Student: The target is immunity protein 8 of a polymorphic toxin system from Burkholderiaceae, possibly just one domain of it, and the binder is a nanobody.

Target sequence: MKAIVKSMWVDSPTIELDSYVPDNAENFSLWIEVRVGPDDSVGVDDYRVLVCTPEWLRQNVWEPQWGRHMLIVRGYDRAAIETCVRDYIAGCTGDEWGVVAKKIARNLSWEFEDYQN

Starting nanobody sequence: QVQLVESGGGLVQAGGSLRLSCAASGRTDIIFAMGWFRQAPGKEREFVAVVSWSFGLTDYAHSVKGRFTISRDNAKNTVYLQMNSLKPEDTAVYYCAVKSLESRLRDDLYWGQGTQVTVSS

Predicted structure:
């Protein structure tokens, strides 16, 4: 069983991923939602990843925090970001979706994970 | 669009059990996930449990993990919450919620009317 990216978007009423351009390509952060599912069926789950730059981290992270579910990039490049995410998801394989989902969750946050608190 | 009807609430003694049900109707083809939230008097609504619709992945609030079990019946468009080892602090109105496949925002949910659960000591 192989996973593929079925769609990506931004959790925002006003920002579309296809048209997003940060004010500063080397100082931004963006939560990207990633819809994934098996390459041979219609079922889906959603995940999210924080794409950010070292300068954004320097300016916005003042206390120690765990750097989970981040994709750190030198600058905004939508095609490169999308390729990186798609390649990671394509490497997440297993005998059933539960196994695939655990591999995805090593680097992307399952949509409902934050609800645990 | 999507209508939610909860049932199964009531009064129970501490240590007891209840099973909540929530049936979805209307546009049930768009169900992405179903879950339960609760709100005690004077408190904010809080997450309890969720089940993803395609694959049955589940998660629980820390306070209920090990005591509550969420399950789904896709054919009936129904989600269940089995609540065991109930405590007085579980007393709340329990709300069913649906996240639509068509929603792109995390907190854009359809809500039921709620069902009261009261746990006496």

Where is the site?

Tutor: It covers several strands and loops, a little helix and the target's C-terminal tail, mixing aromatic side chains with many acidic ones. Residues are numbered sequentially along each chain, not by an antibody scheme. All the structures and binding outcomes here are predicted rather than measured.

Student: If we swap in R104Q, does the binder hold onto the target any differently?

Tutor: Yes, it is predicted to lose hold. In CDR3, Gln104 keeps the arginine's backbone hydrogen bond and packing with the target's Trp9, though the binder's Lys99 stops packing against the target's Glu111. Giving up a positive charge near an acidic surface may be the cost.

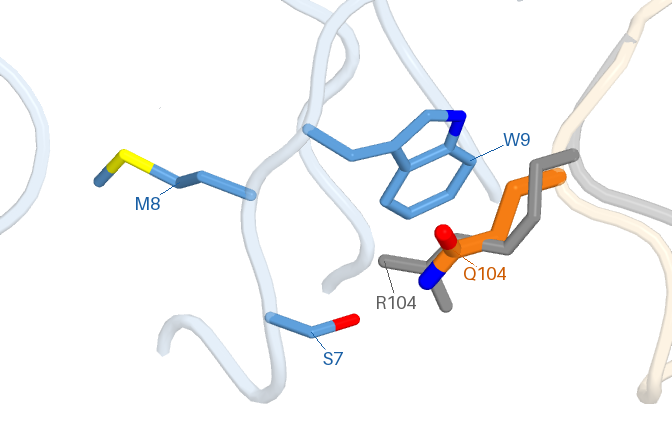
R104Q beside the target's Ser7, Met8 and Trp9, with the old side chain gray, the new one orange and target residues blue. Here and below, any dashes link polar atoms that lie close in one sampled model; the text counts only contacts that most of the models share.

Student: If we introduce D107R, should we expect the binder to improve?

Tutor: Yes, improvement is expected. Asp107 in CDR3 has no lasting contact, whereas arginine lies against the target's Tyr115 and Asn117 and hydrogen-bonds to the Gln116 backbone. The binder's Arg106 also trades packing on Asp11 for Tyr115. The long side chain seems to bring the tail within reach, and this variant becomes the running best.

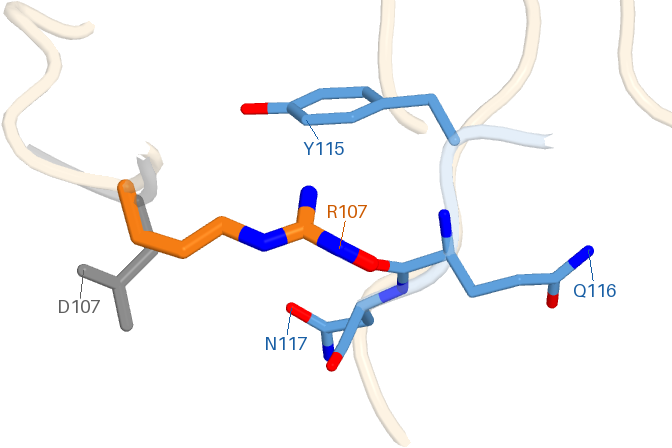
D107R with the target's Tyr115, Gln116 and Asn117.

Student: Say whether F32E raises binding.

Tutor: It doesn't; predicted binding is flat. Phe32 in CDR1 rests against the target's Val44, Asp45, Asp46 and Phe112. Glutamate keeps only the Asp46 contact and forms a salt bridge with Arg35, but sits near the like charges of Asp46 and Glu111. Gains and losses probably cancel, and Phe32 stays.

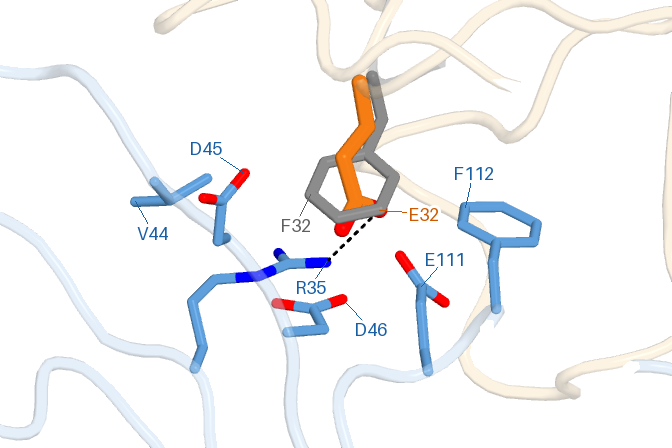
F32E among the target's Arg35, Val44, Asp45, Asp46, Glu111 and Phe112.

Student: Any binding penalty from L57Y?

Tutor: Yes, a large predicted penalty. Leu57 in CDR2 sits against the target's Trp110, and with tyrosine the complex can no longer be placed reliably. The ring may be too bulky, but there are no trustworthy new contacts to check that against.

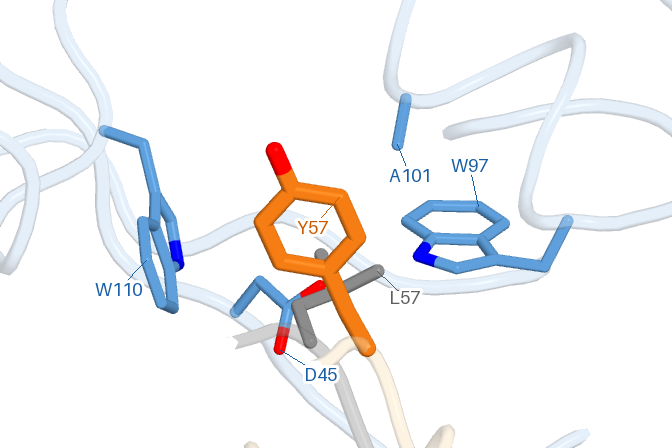
L57Y near the target's Asp45, Trp97, Ala101 and Trp110.

Student: Does D59R push the binder's affinity up or down?

Tutor: Neither direction, by the prediction. Asp59 in CDR2 touches the target's Trp110 and hydrogen-bonds to the backbone of Asp114, despite their like charges. Arginine keeps Trp110 and shifts to Glu113, packing there and bonding to its backbone. Meanwhile, the binder's Arg106 and Arg107 lose contact with Tyr115, which may offset any benefit. Asp59 stays.

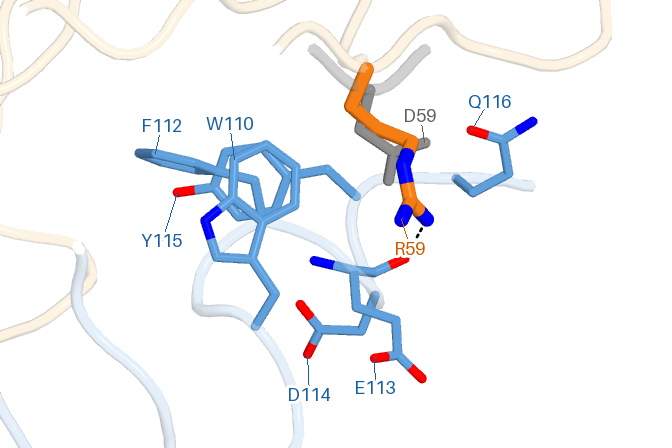
D59R alongside the target's Trp110, Glu113, Asp114 and Tyr115.

Student: Is S54P expected to enhance or reduce affinity?

Tutor: It is expected to reduce it sharply. Ser54 in CDR2 nestles against the target's Gly43 and hydrogen-bonds to the Val44 backbone. Proline still touches Gly43 but has no hydroxyl, and the bond disappears. Its rigid ring may also strain the loop.

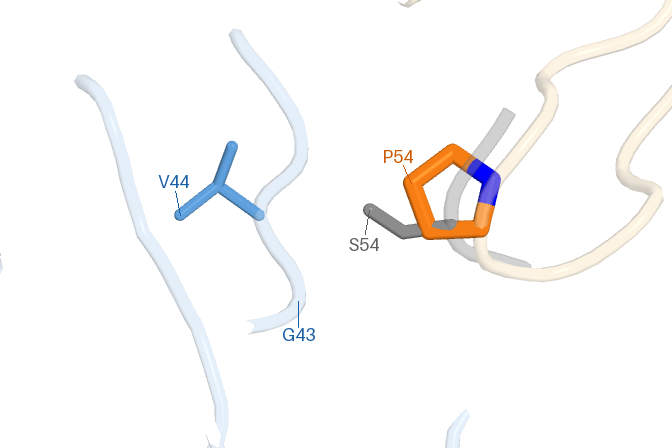
S54P next to the target's Gly43 and Val44.

Student: With R106Y, does the binder grip the target any differently?

Tutor: Yes, the modelled grip weakens. Tyrosine at this CDR3 position keeps the backbone bond to the target's Asp11 and packs against Arg48, Glu111 and Tyr115. However, the arginine's hydrogen bonds to Tyr115 and the Glu111 backbone are gone. Those bonds apparently matter more than relieving the repulsion with Arg48.

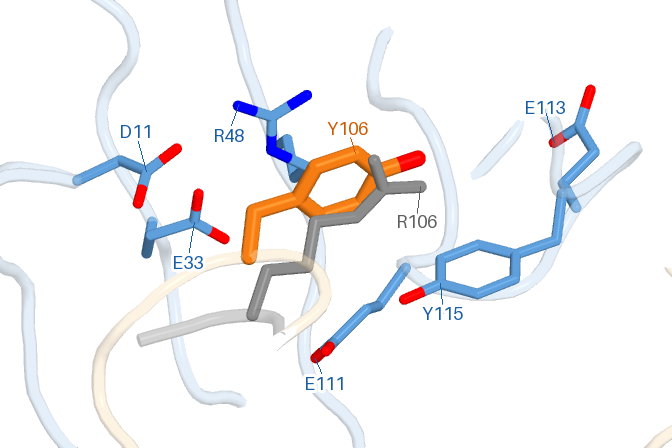
R106Y among the target's Asp11, Arg48, Glu111 and Tyr115.

Student: Should we expect an improvement from L101N?

Tutor: No, expect a decline. Leu101 in CDR3 hydrogen-bonds through its backbone to the target's Arg35, and asparagine does the same, so the contacts don't explain the drop.

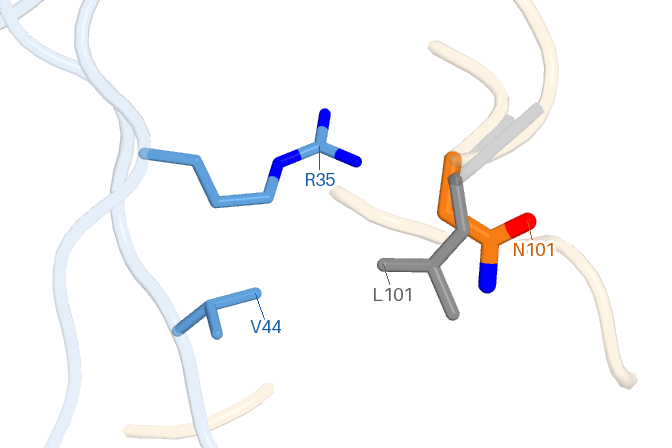
L101N near the target's Arg35 and Val44.

Student: Tell me whether L105K raises binding.

Tutor: It doesn't; it lowers predicted binding. Leu105 in CDR3 covers the target's Asp11, Ser12 and Pro13, while lysine only grazes Asp11. The binder's Arg106 also loses its contacts with Tyr115. Nonpolar packing seems to suit this loop better than a flexible positive charge, even beside an aspartate.

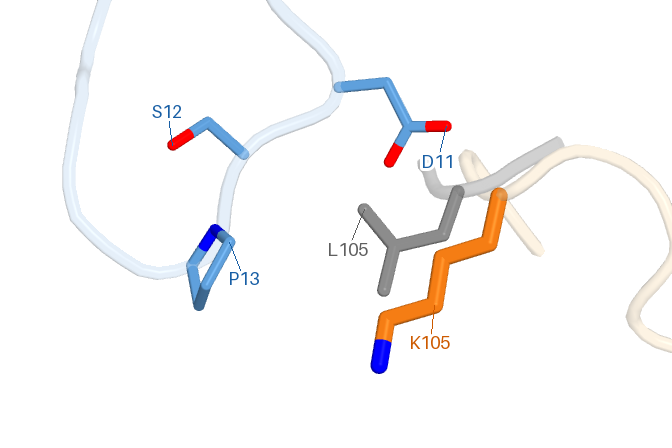
L105K with the target's Asp11, Ser12 and Pro13.

Student: Is there a binding penalty for L101D?

Tutor: Yes, a penalty is predicted. Aspartate keeps the backbone bond to the target's Arg35 but forms no salt bridge with it. New contacts elsewhere, from the binder's Phe37 to Asn117 and Ser52 to Asp45, don't compensate. Since both polar replacements fall short, leucine may help shape CDR3, though the contacts cannot confirm that.

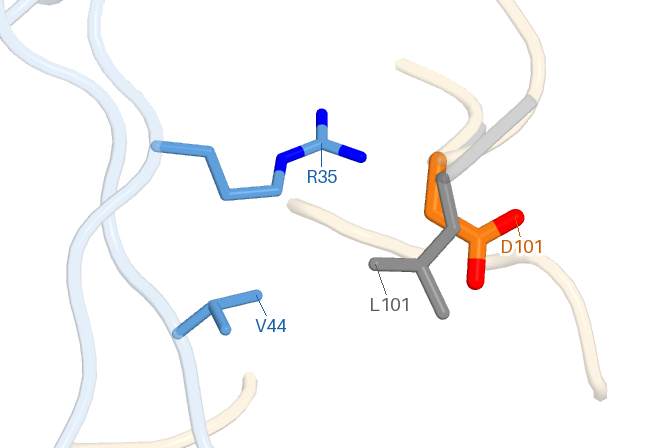
L101D near the target's Arg35 and Val44.

Student: What is your view on F55L: affinity up or down?

Tutor: Far down, in the prediction. Phe55 in CDR2 fits among the target's Pro38, Gly43, Val44, Asp45 and Trp97. Leucine touches the same residues, and the binder's Leu57 gains contacts with Asp45 and Trp97, while two CDR3 contacts lapse. Presumably the broad, flat ring fills this spot in a way leucine cannot.

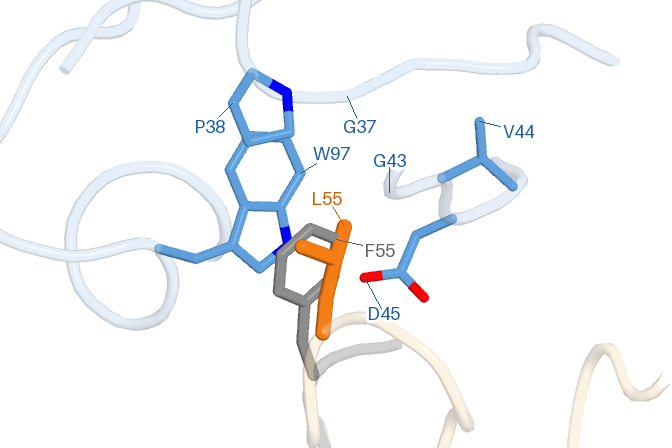
F55L among the target's Pro38, Gly43, Val44, Asp45 and Trp97.

Student: Is S103V expected to be affinity-enhancing or affinity-reducing?

Tutor: It is expected to be strongly reducing. Ser103 in CDR3 only brushes the target's Arg35, and valine makes no persistent contact. So small a change hardly explains the loss, although a branched side chain might disturb the loop's shape.

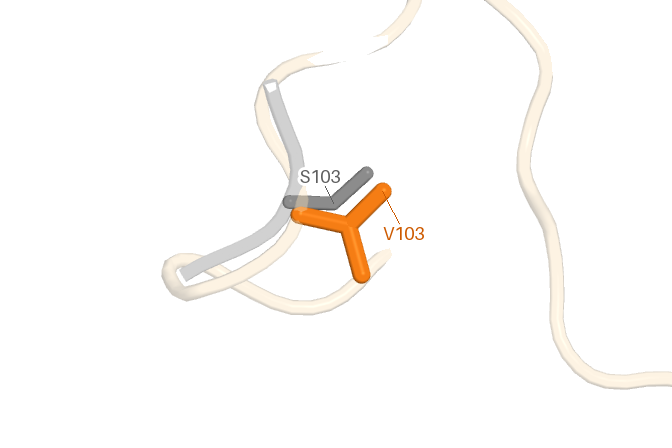
S103V, with no target residue close enough to be drawn.

Student: If we swap in F32H, does the binder's hold change?

Tutor: Yes, it is predicted to hold on better. Histidine keeps the phenylalanine's packing against the target's Val44 and Asp45, gives up Phe112, and adds hydrogen bonds to Asp46 and Glu111. A polar ring seems to suit these acidic neighbors, offering hydrogen bonds without the repulsion that glutamate brings. This variant, which retains Arg107, is now the running best.

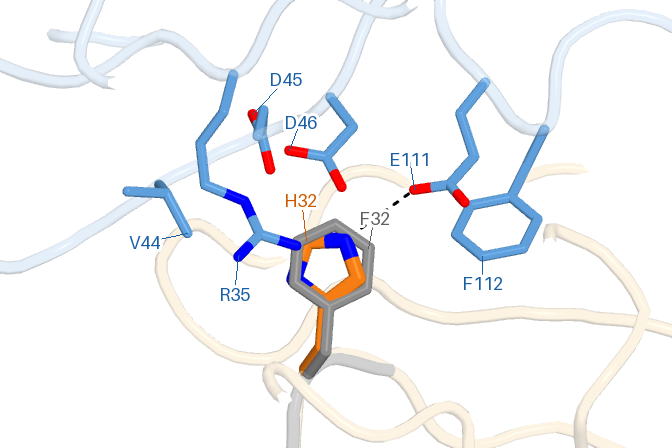
F32H among the target's Val44, Asp45, Asp46, Glu111 and Phe112.

Student: If we introduce S52N, should the binder improve?

Tutor: Yes, we should expect it to. By now, Ser52 in CDR2 hydrogen-bonds to the target's Asp45. Asparagine keeps that bond and adds one to the Val44 backbone, plausibly because its amide reaches farther. Elsewhere, the binder's Arg106 gains a salt bridge with Asp114 and Leu105 regains Pro13, though His32 stops packing on Asp45. Asn52 joins the running best.

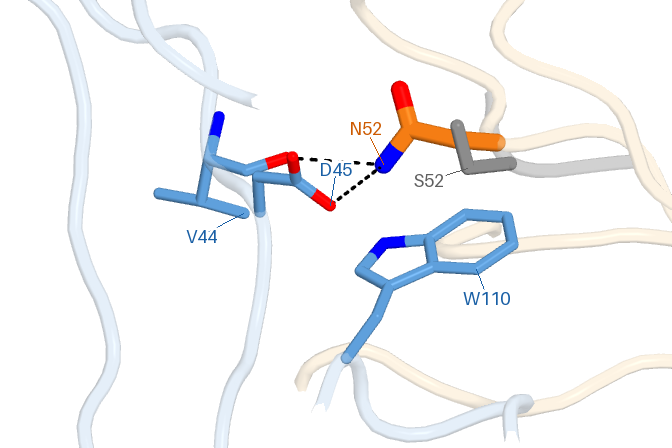
S52N with the target's Val44, Asp45 and Trp110.

Student: Say whether S54R strengthens binding.

Tutor: It doesn't; predicted binding falls steeply. Like proline, arginine stays against the target's Gly43 but loses the serine's hydrogen bond to the Val44 backbone. Two very different replacements sharing that loss suggests the small hydroxyl is what fits here.

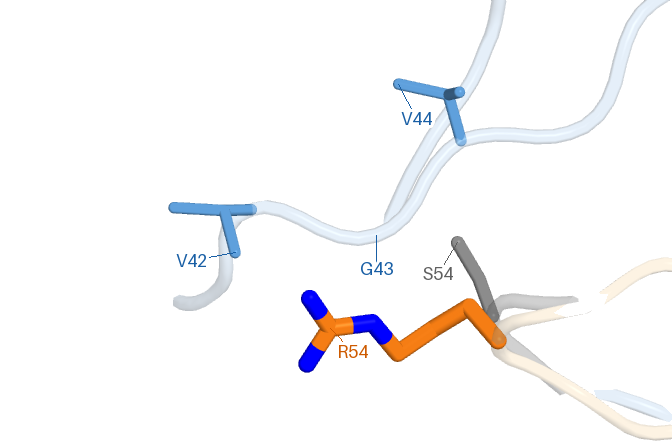
S54R beside the target's Val42, Gly43 and Val44.

Student: Any binding penalty from E102D?

Tutor: Yes, the prediction shows one. Neither glutamate nor aspartate at this CDR3 position keeps in contact with the target, but the binder's Leu105 slips off the target's Pro13. The shorter side chain may act indirectly, by shifting the loop.

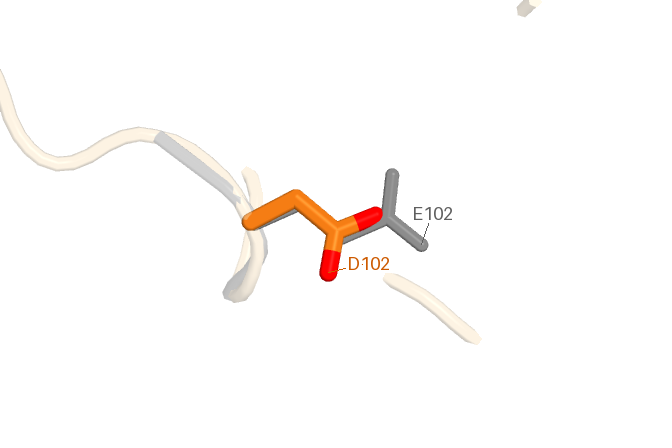
E102D, with no target residue near enough to be shown.

Student: Which design comes out best overall?

Tutor: The one carrying F32H+S52N+D107R. It is predicted to bind far better than the starting nanobody, with a confidently modelled interface.

Final sequence: QVQLVESGGGLVQAGGSLRLSCAASGRTDIIHAMGWFRQAPGKEREFVAVVNWSFGLTDYAHSVKGRFTISRDNAKNTVYLQMNSLKPEDTAVYYCAVKSLESRLRRDLYWGQGTQVTVSS

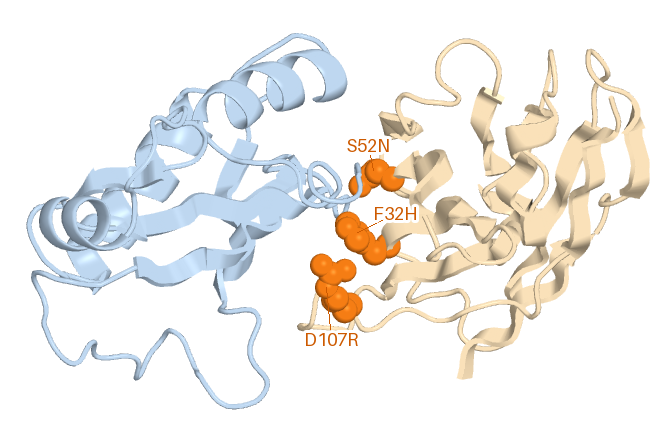
The whole final complex, with the target pale blue, the binder pale orange and the side chains that differ from the start as orange spheres.

Student: So what does this target want from a binder?

Tutor: The predictions favor a closely fitted CDR2 around the target's Gly43, Val44 and Asp45. That means asparagine at binder position 52 and serine at 54 for hydrogen bonds, an aromatic ring at 55 reaching Pro38 and Trp97, and leucine at 57. In CDR1, they favor histidine at 32, which can both pack on Val44 and bond to Glu111.

In CDR3, they favor Arg104 against the target's Trp9 and Glu16, Leu105 over Asp11 to Pro13, and Arg106 bonding to Asp11, Glu111 and Asp114. Arginine is also preferred at 107, although its tail contacts do not persist in the final model. The binder's Ala33, Val50, Phe37 and Phe47, never varied here, cover the target's Trp110, Phe112 and Tyr115, while Lys99 pairs with Glu111.

The predictions argue most strongly against replacing the binder's Ser54, shrinking Phe55, enlarging Leu57 or putting valine at 103. They also disfavor polar replacements for Leu101 and Leu105, and shortening Glu102. Positive charge is no general remedy on this acidic surface: it is predicted to help at 107, change little at 59 and hurt at 54 and 105.